The target was small ribosomal subunit protein bS20 from Myxococcia: MANHKDALKRNRQNIKRRMRNRHYRTMMRNRIKKLRALIDAGDKAAAEAALPETVSMIQRVAQKGIIHKRQAARRVSRLSHAVNGMG

The starting binder was this nanobody, numbered sequentially along its chain: QVQLVESGGGLVQPGRSLRLSCAASGYNSKHGLDAWYRQAPGKQRELVASILSKDMTNYADSVKGRFTISRDNGKNTVYLQMNSLKPEDTAVYYCNVGFISYWGQGTQVTVSS

Predicted complex (target, then binder):
């Protein structure tokens, strides 16, 4: 029979990983929400200032495998385009 | 100060290919989204392709499967390979590197019989 201690250790590691991934996903969503609010308010200067950090977070989350890289690329492109188009 | 030089444009027949290059200097690449835009006469500038990393790219629907954006490691150069060119691809093409505000003069692409 497999070692019971090894099964418990793997379970604890899985729980920690899921909590870390949820934390990163929440941080990413909060940054995107904040940037979108600045875009909606027409505050181009603040939106431009917030864009690099938002893109960095999205890229980091995708590199960790938490979201698909194709989704990250599309989201970054759309956010950057929206900020560039503010008038 | 960021400096951008687009090149590789020209007059070509429909169905032919062109490869655009964008050499950037003064650009810090640590968080850069690089992109190609185009603007046809009387139209708004539109996003054509963007690249965050080799496996994080995005394309306009009108160019998917025909155009490929890439970036050269270490040369700070962004490319746009344009295959199966159509008359509606006629425009001035601009690159944009990093996080905005700097546009080059662009390179003219004309696709005509």

Every structure and every change in binding here was predicted by computer, and none was measured at the bench.

The first mutant, N58D in the binder's CDR2, was predicted to bind better than the starting design. The asparagine had rested against the target's R74 and S77, with a hydrogen bond to S77. Aspartate kept all of that, reached the target's A73 and formed a salt bridge with R74. The likely benefit was a negative charge placed beside an arginine with almost no change in shape. This mutant became the template, the design on which further mutations were made.

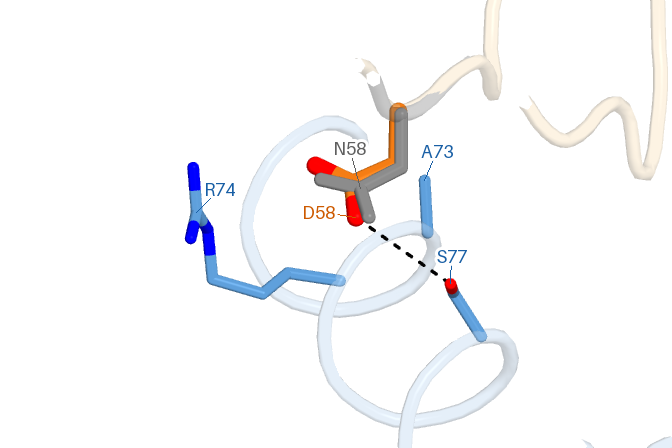
N58D beside target A73, R74 and S77, with the old side chain in gray, the new one in orange and target residues in blue. In every panel, a dashed line is a polar contact in that particular model; the text follows the consensus of the predictions, so the two can differ.

With L52I/T57E/F99K, predicted affinity fell. In CDR3, F99 had lain against the target's L51, P52 and V55, and lysine found no lasting contact there. In CDR2, isoleucine at 52 lost target V55, while position 57 still only grazed target A73. Taking nonpolar contacts away from a nonpolar patch was a plausible cause, although the mutations were not tested separately.

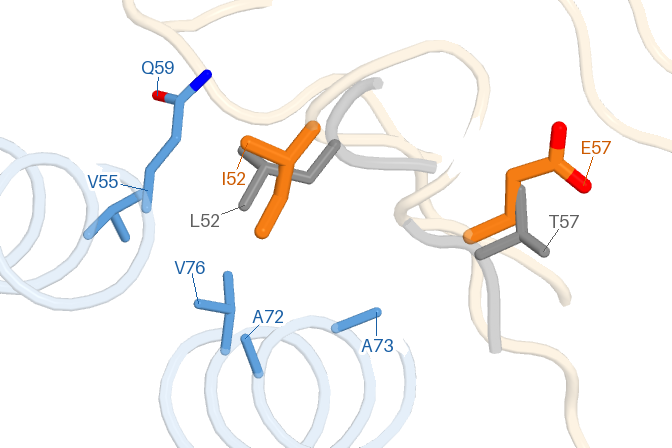
L52I and T57E with target V55, Q59, A72, A73 and V76.

S53E/M56A/D58E, all in CDR2, was predicted to bind far worse. The mutant could not be placed on the target with confidence, so we can only look at what was replaced. M56 had spanned the target's Q59, A62, Q63 and K69, a reach that alanine lacks, and D58 had held the salt bridge to target R74. S53 had been peripheral. Any of these mutations could have contributed.

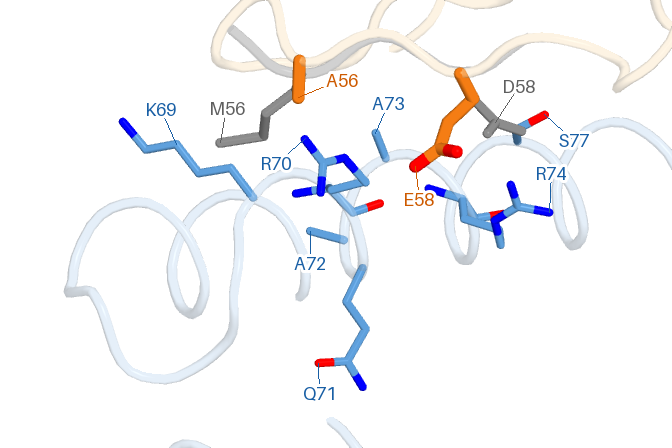
D58E and M56A laid onto the template's pose, with target K69 through R74 and S77.

Predicted affinity also dropped sharply for S53D/I100F, again without a reliable model of the complex. In the template, S53 had only brushed the target's Q59 and Q63, and I100 in CDR3 had only brushed its N84. Such light contacts did not explain so large a loss.

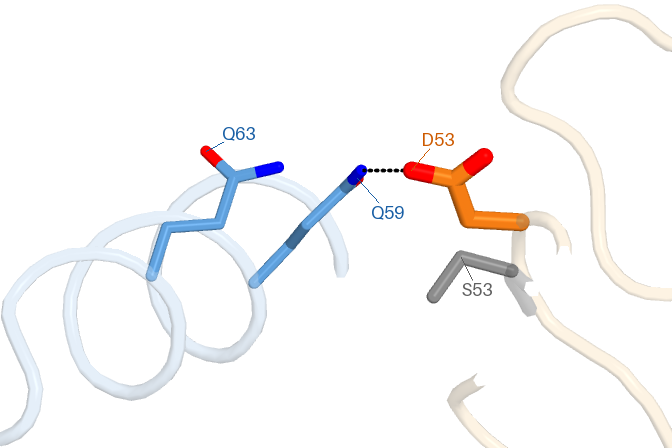
S53D near target Q59 and Q63.

Next came L52M/S101K, and predicted affinity rose. The flexible methionine kept the target's V55 and V76 and traded Q59 for A72 and A73. In CDR3, K101 gave up the serine's hydrogen bond to target E48 and found no stable partner. Elsewhere, binder Y37 gained a hydrogen bond to target N84 and binder I100 met target L51, while binder S50 and F99 lost their links to target S77 and L51, respectively. Methionine may have fitted the nonpolar surface better, but neither mutation was isolated. Both joined N58D in the template.

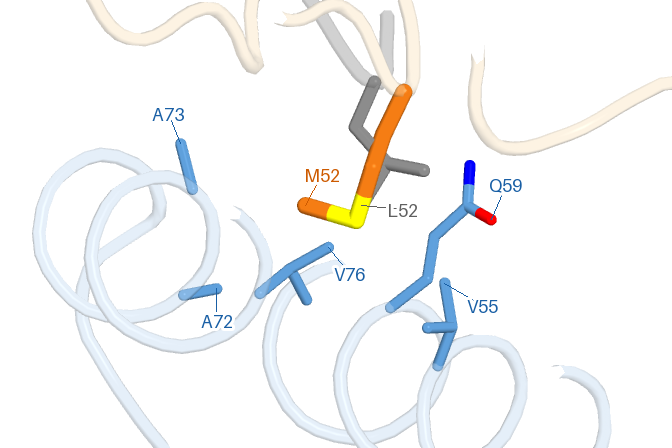
L52M among target V55, Q59, A72, A73 and V76.

D55R, a charge reversal in CDR2, was predicted to bind worse. The aspartate had leaned on the target's K69 and made a salt bridge with it, whereas arginine put a positive charge next to that lysine. Because this mutation stood alone, the inference was fairly direct: an attraction had been exchanged for a repulsion.

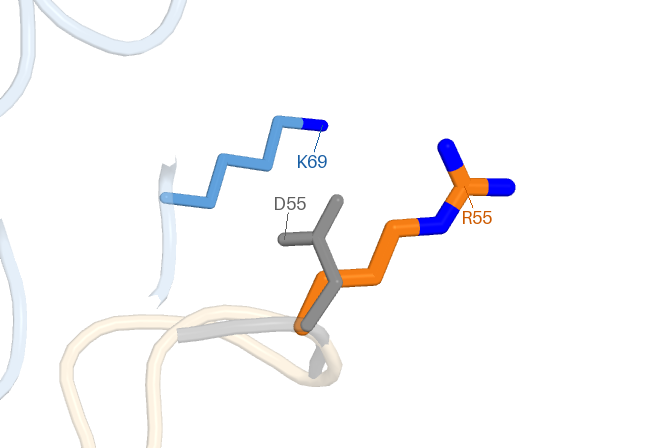
D55R next to target K69.

For S53R/Y59F, the predicted loss of affinity was large. Arginine at 53 merely skimmed the target's Q59 and Q63, much as serine had skimmed Q59. Binder position 59, also in CDR2, made no consistent contact as either tyrosine or phenylalanine. The contacts left this result unexplained.

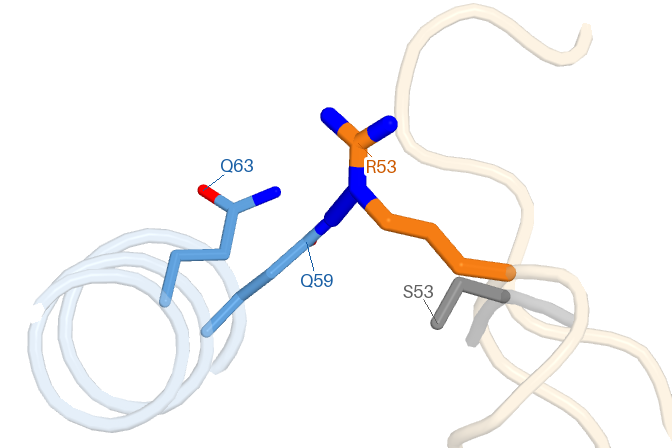
S53R with target Q59 and Q63.

M56E/I100H was predicted to bind much worse, and no trustworthy arrangement of the two proteins emerged. By now, binder I100 sat against the target's L51, V83 and N84, and binder M56 still covered its Q59, A62, Q63 and K69. Both mutations put a polar side chain where a hydrophobic one had been seated. Burying polar groups without partners is costly, which may have mattered at either site.

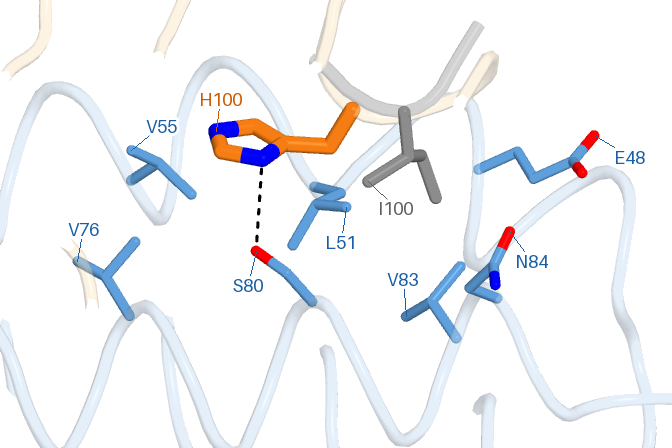
I100H with target E48, L51, V55, V76, S80, V83 and N84.

F99I alone sent predicted affinity steeply down. Isoleucine still touched the target's P52 and V55 and even added L51, so the local contacts looked intact. The losses appeared elsewhere: binder M52 left target V55, binder M56 left target Q59, and binder N96 lost its hydrogen bond to target N84. Perhaps the broad aromatic ring had set the position of the whole nanobody in a way that a smaller, branched side chain could not.

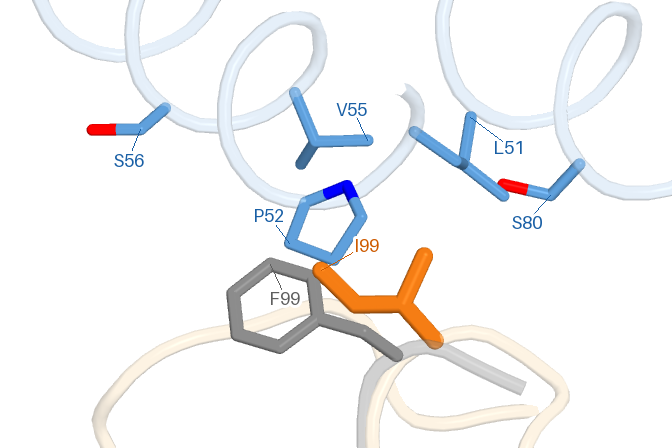
F99I against target L51, P52, V55, S56 and S80.

The CDR3 mutant N96M was predicted to bind worse than the template. Asparagine had made a hydrogen bond to the target's N84, while methionine came only fleetingly near N84 and S80. Binder W103 also slipped off target N84, and binder F99 replaced I100 against target L51. This spot appeared to favor a small polar partner over extra hydrophobic bulk.

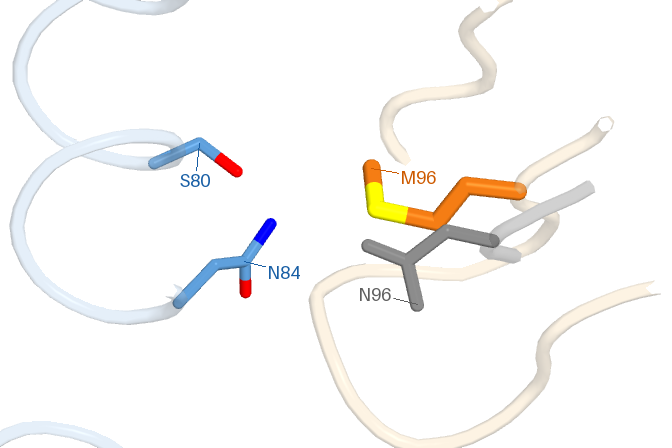
N96M near target S80 and N84.

Y59W/F99L/I100L lowered predicted affinity. Each new side chain actually gained contact: W59 with the target's R70, L99 with its L51, and L100 with its S80. Binder D58 even found a salt bridge to target R78. Against that, binder Y37 and N96 both lost their hydrogen bonds to target N84, and binder M52 lost target V55. The pattern partly echoed F99I, suggesting that removal of the ring contributed, and the added contacts did not make up the difference.

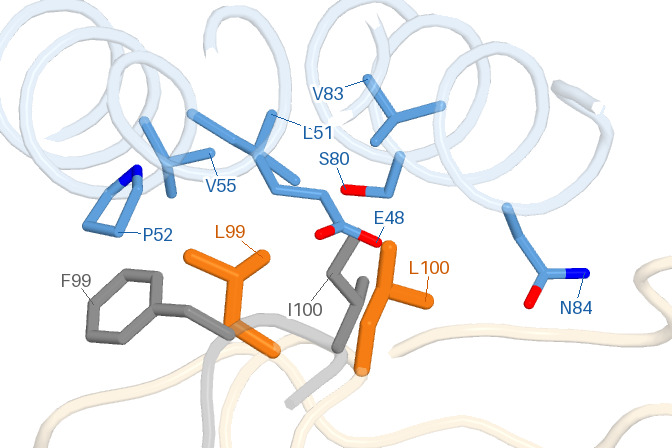
I100L and F99L with target E48, L51, P52, V55, S80, V83 and N84.

Weaker binding was also predicted for S50T/D55S/I100F. Threonine at 50, in CDR2, settled against the target's S77, and binder Y37 gained a hydrogen bond to target H81. But serine at 55 gave up the salt bridge to target K69, and phenylalanine at 100 moved off the target's hydrophobic L51 and V83 to lie on S80 and N84. Either loss could have outweighed the gains.

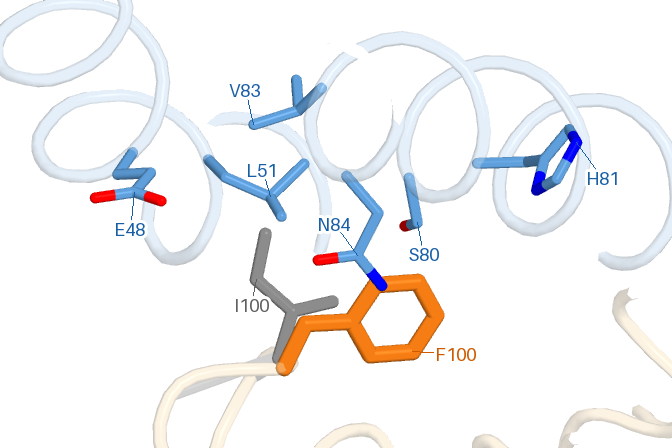
I100F with target E48, L51, S80, H81, V83 and N84.

D55E/D58E preserved both negative charges, yet it was predicted to bind far worse. E55 kept the salt bridge to the target's K69 but no longer nestled against it. E58 stayed beside the target's R74 and S77, while losing contact with A73 and the hydrogen bond to S77. Glutamate is just one methylene longer than aspartate, so at one or both positions, length seemed to matter as well as charge.

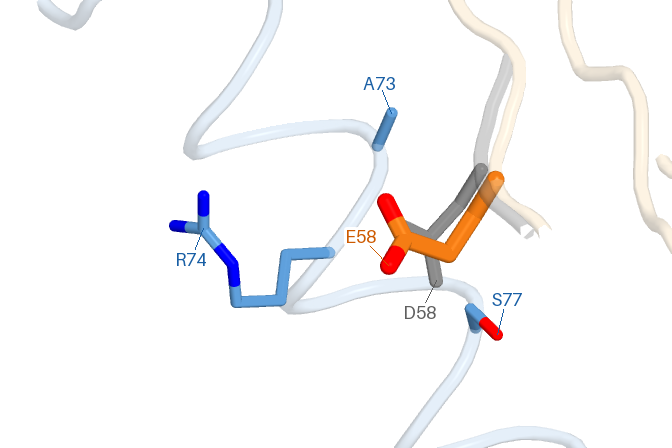
D58E beside target A73, R74 and S77.

With S50T/T57S/Y59H, all in CDR2, predicted affinity rose. Serine at 50 had hardly reached the target's A73 and S77, whereas threonine, with its extra methyl group, rested on S77. Binder Y37 gained a hydrogen bond to target H81. S57 remained at the fringe of target A73, and H59 had no persistent partner. The same new contacts had appeared in the earlier mutant containing S50T, which made that mutation a plausible contributor, possibly masked before by its companions. It was never tested alone, however. All three mutations were carried into the template.

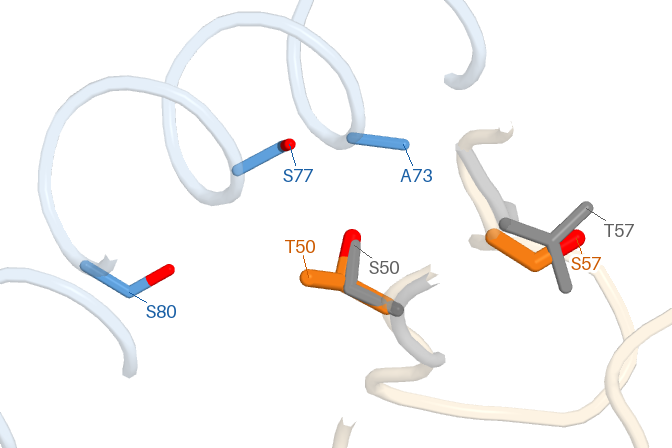
S50T and T57S with target A73, S77 and S80.

L33W/I100H was predicted to bind far worse than this new template. In CDR1, tryptophan kept the leucine's contact with target V76 and added S80. Histidine at 100 made a hydrogen bond to the backbone of target S80 but abandoned L51 and V83. The hydrogen bonds from binder Y37 to target H81 and from binder N96 to target N84 also disappeared. Crowding by the tryptophan, lost hydrophobic contact at 100, or both could have been responsible.

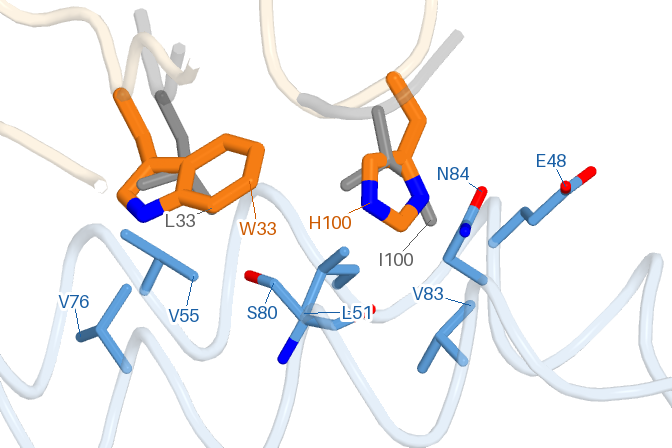
I100H and L33W with target E48, L51, V55, V76, S80, V83 and N84.

A large fall in predicted affinity followed M52Y/I100G. In this template, M52 touched the target's V55, Q59, A73 and V76, and tyrosine retained only V55 and Q59. Glycine at 100 had no side chain to offer the target's L51 and V83, and it may also have loosened CDR3. Nonpolar contact was thus lost at both sites, and the blame could not be divided.

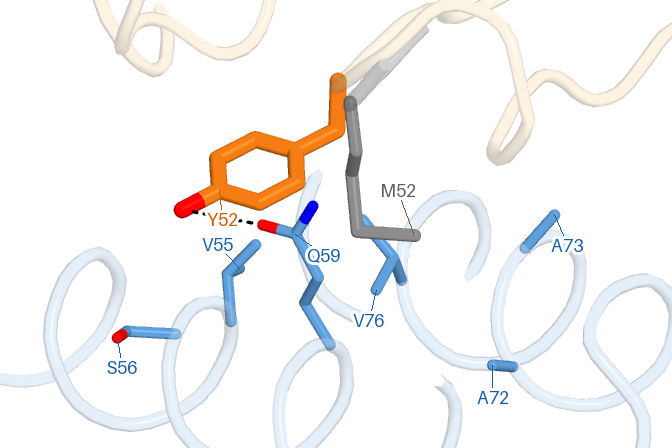
M52Y among target V55, S56, Q59, A72, A73 and V76.

M52W, on its own, was predicted to bind much worse. Tryptophan held on to the target's V55, Q59 and V76 but lost A73. Its CDR2 neighbors suffered too: D55 no longer lay against target K69, and M56 came away from target Q59 and Q63. The rigid ring was probably too bulky for a space that had accommodated leucine and methionine, and so displaced the loop.

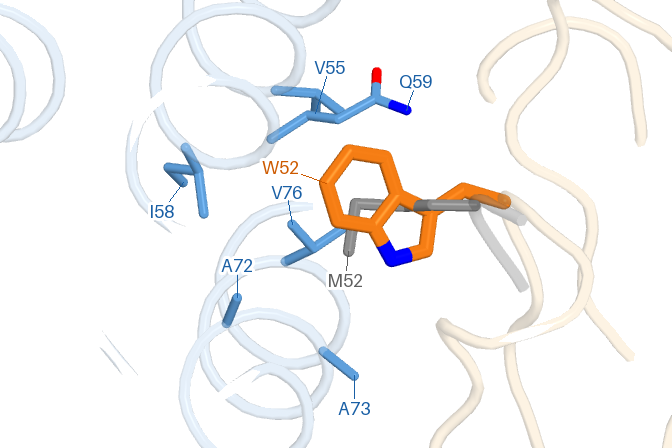
M52W among target V55, I58, Q59, A72, A73 and V76.

Predicted affinity plunged with M56Q. Methionine had stretched across the target's Q59, A62, Q63 and K69, and glutamine kept only K69. The two side chains are similar in length, so polarity was the likely problem. Although glutamine and lysine have polar tips, their carbon stems, together with an alanine, can give a target a surface that suits a hydrophobic partner.

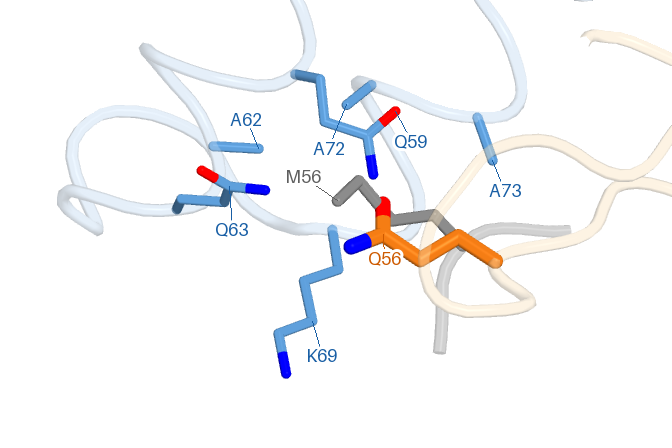
M56Q with target Q59, A62, Q63, K69, A72 and A73.

D55E/D58Y/I100A was predicted to bind far worse. E55 again kept its salt bridge to target K69 without the close fit. Tyrosine at 58 reached the target's R70 and made a hydrogen bond to R74, but it lost the salt bridge to R74 and the hydrogen bond to S77. Alanine at 100 touched the target's S80 and H81 instead of L51, V83 and N84. Each mutation removed something the template had, and any of them may have counted.

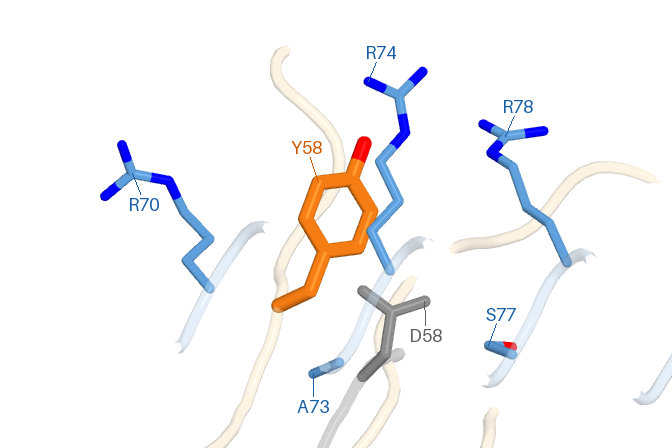
D58Y beside target R70, A73, R74, S77 and R78.

The best design overall was therefore the template carrying S50T/L52M/T57S/N58D/Y59H/S101K. It was predicted to bind far better than the starting nanobody, and its interface was modelled with confidence.

Its sequence was: QVQLVESGGGLVQPGRSLRLSCAASGYNSKHGLDAWYRQAPGKQRELVATIMSKDMSDHADSVKGRFTISRDNGKNTVYLQMNSLKPEDTAVYYCNVGFIKYWGQGTQVTVSS

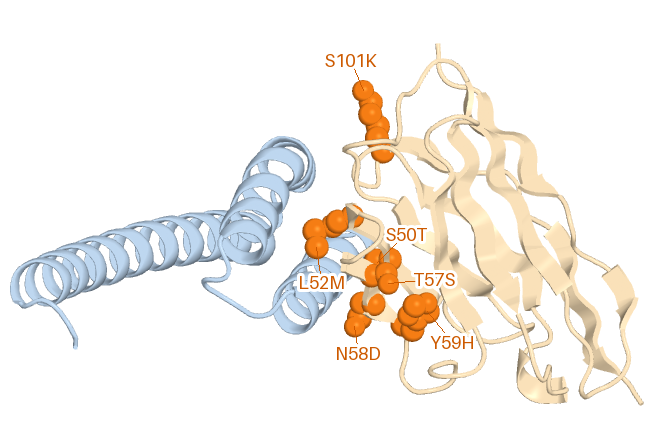
The whole final complex, with the target in pale blue, the binder in pale orange and the side chains that differ from the start as orange spheres.

So what did this target want from a binder? In CDR2, the predictions favored short acidic side chains facing the basic residues of its helical surface: D55 for the target's K69, and D58 for its R74 and S77. They favored flexible hydrophobic side chains nearby, with M52 over the target's V55, A73 and V76, and M56 across its Q59, A62, Q63 and K69. Binder T50 on target S77 and binder L33 on target V76 belonged to the preferred arrangement, though neither position was tested alone.

In CDR3, the predictions favored aromatic F99 on the target's P52 and V55 and, on the evidence of combined mutations, aliphatic I100 on its L51 and V83. The target's N84 and H81 called for polar partners, supplied by binder N96 and framework Y37, with framework L47 and W103 packed alongside.

The things to avoid, according to these predictions, were a positive charge at binder position 55, a polar residue at 56, a bulky ring at 52, and loss of the ring at 99 or the hydrogen bond at 96. Even lengthening both aspartates to glutamate was strongly disfavored, so side chains appeared to need a suitable length and shape as well as suitable chemistry.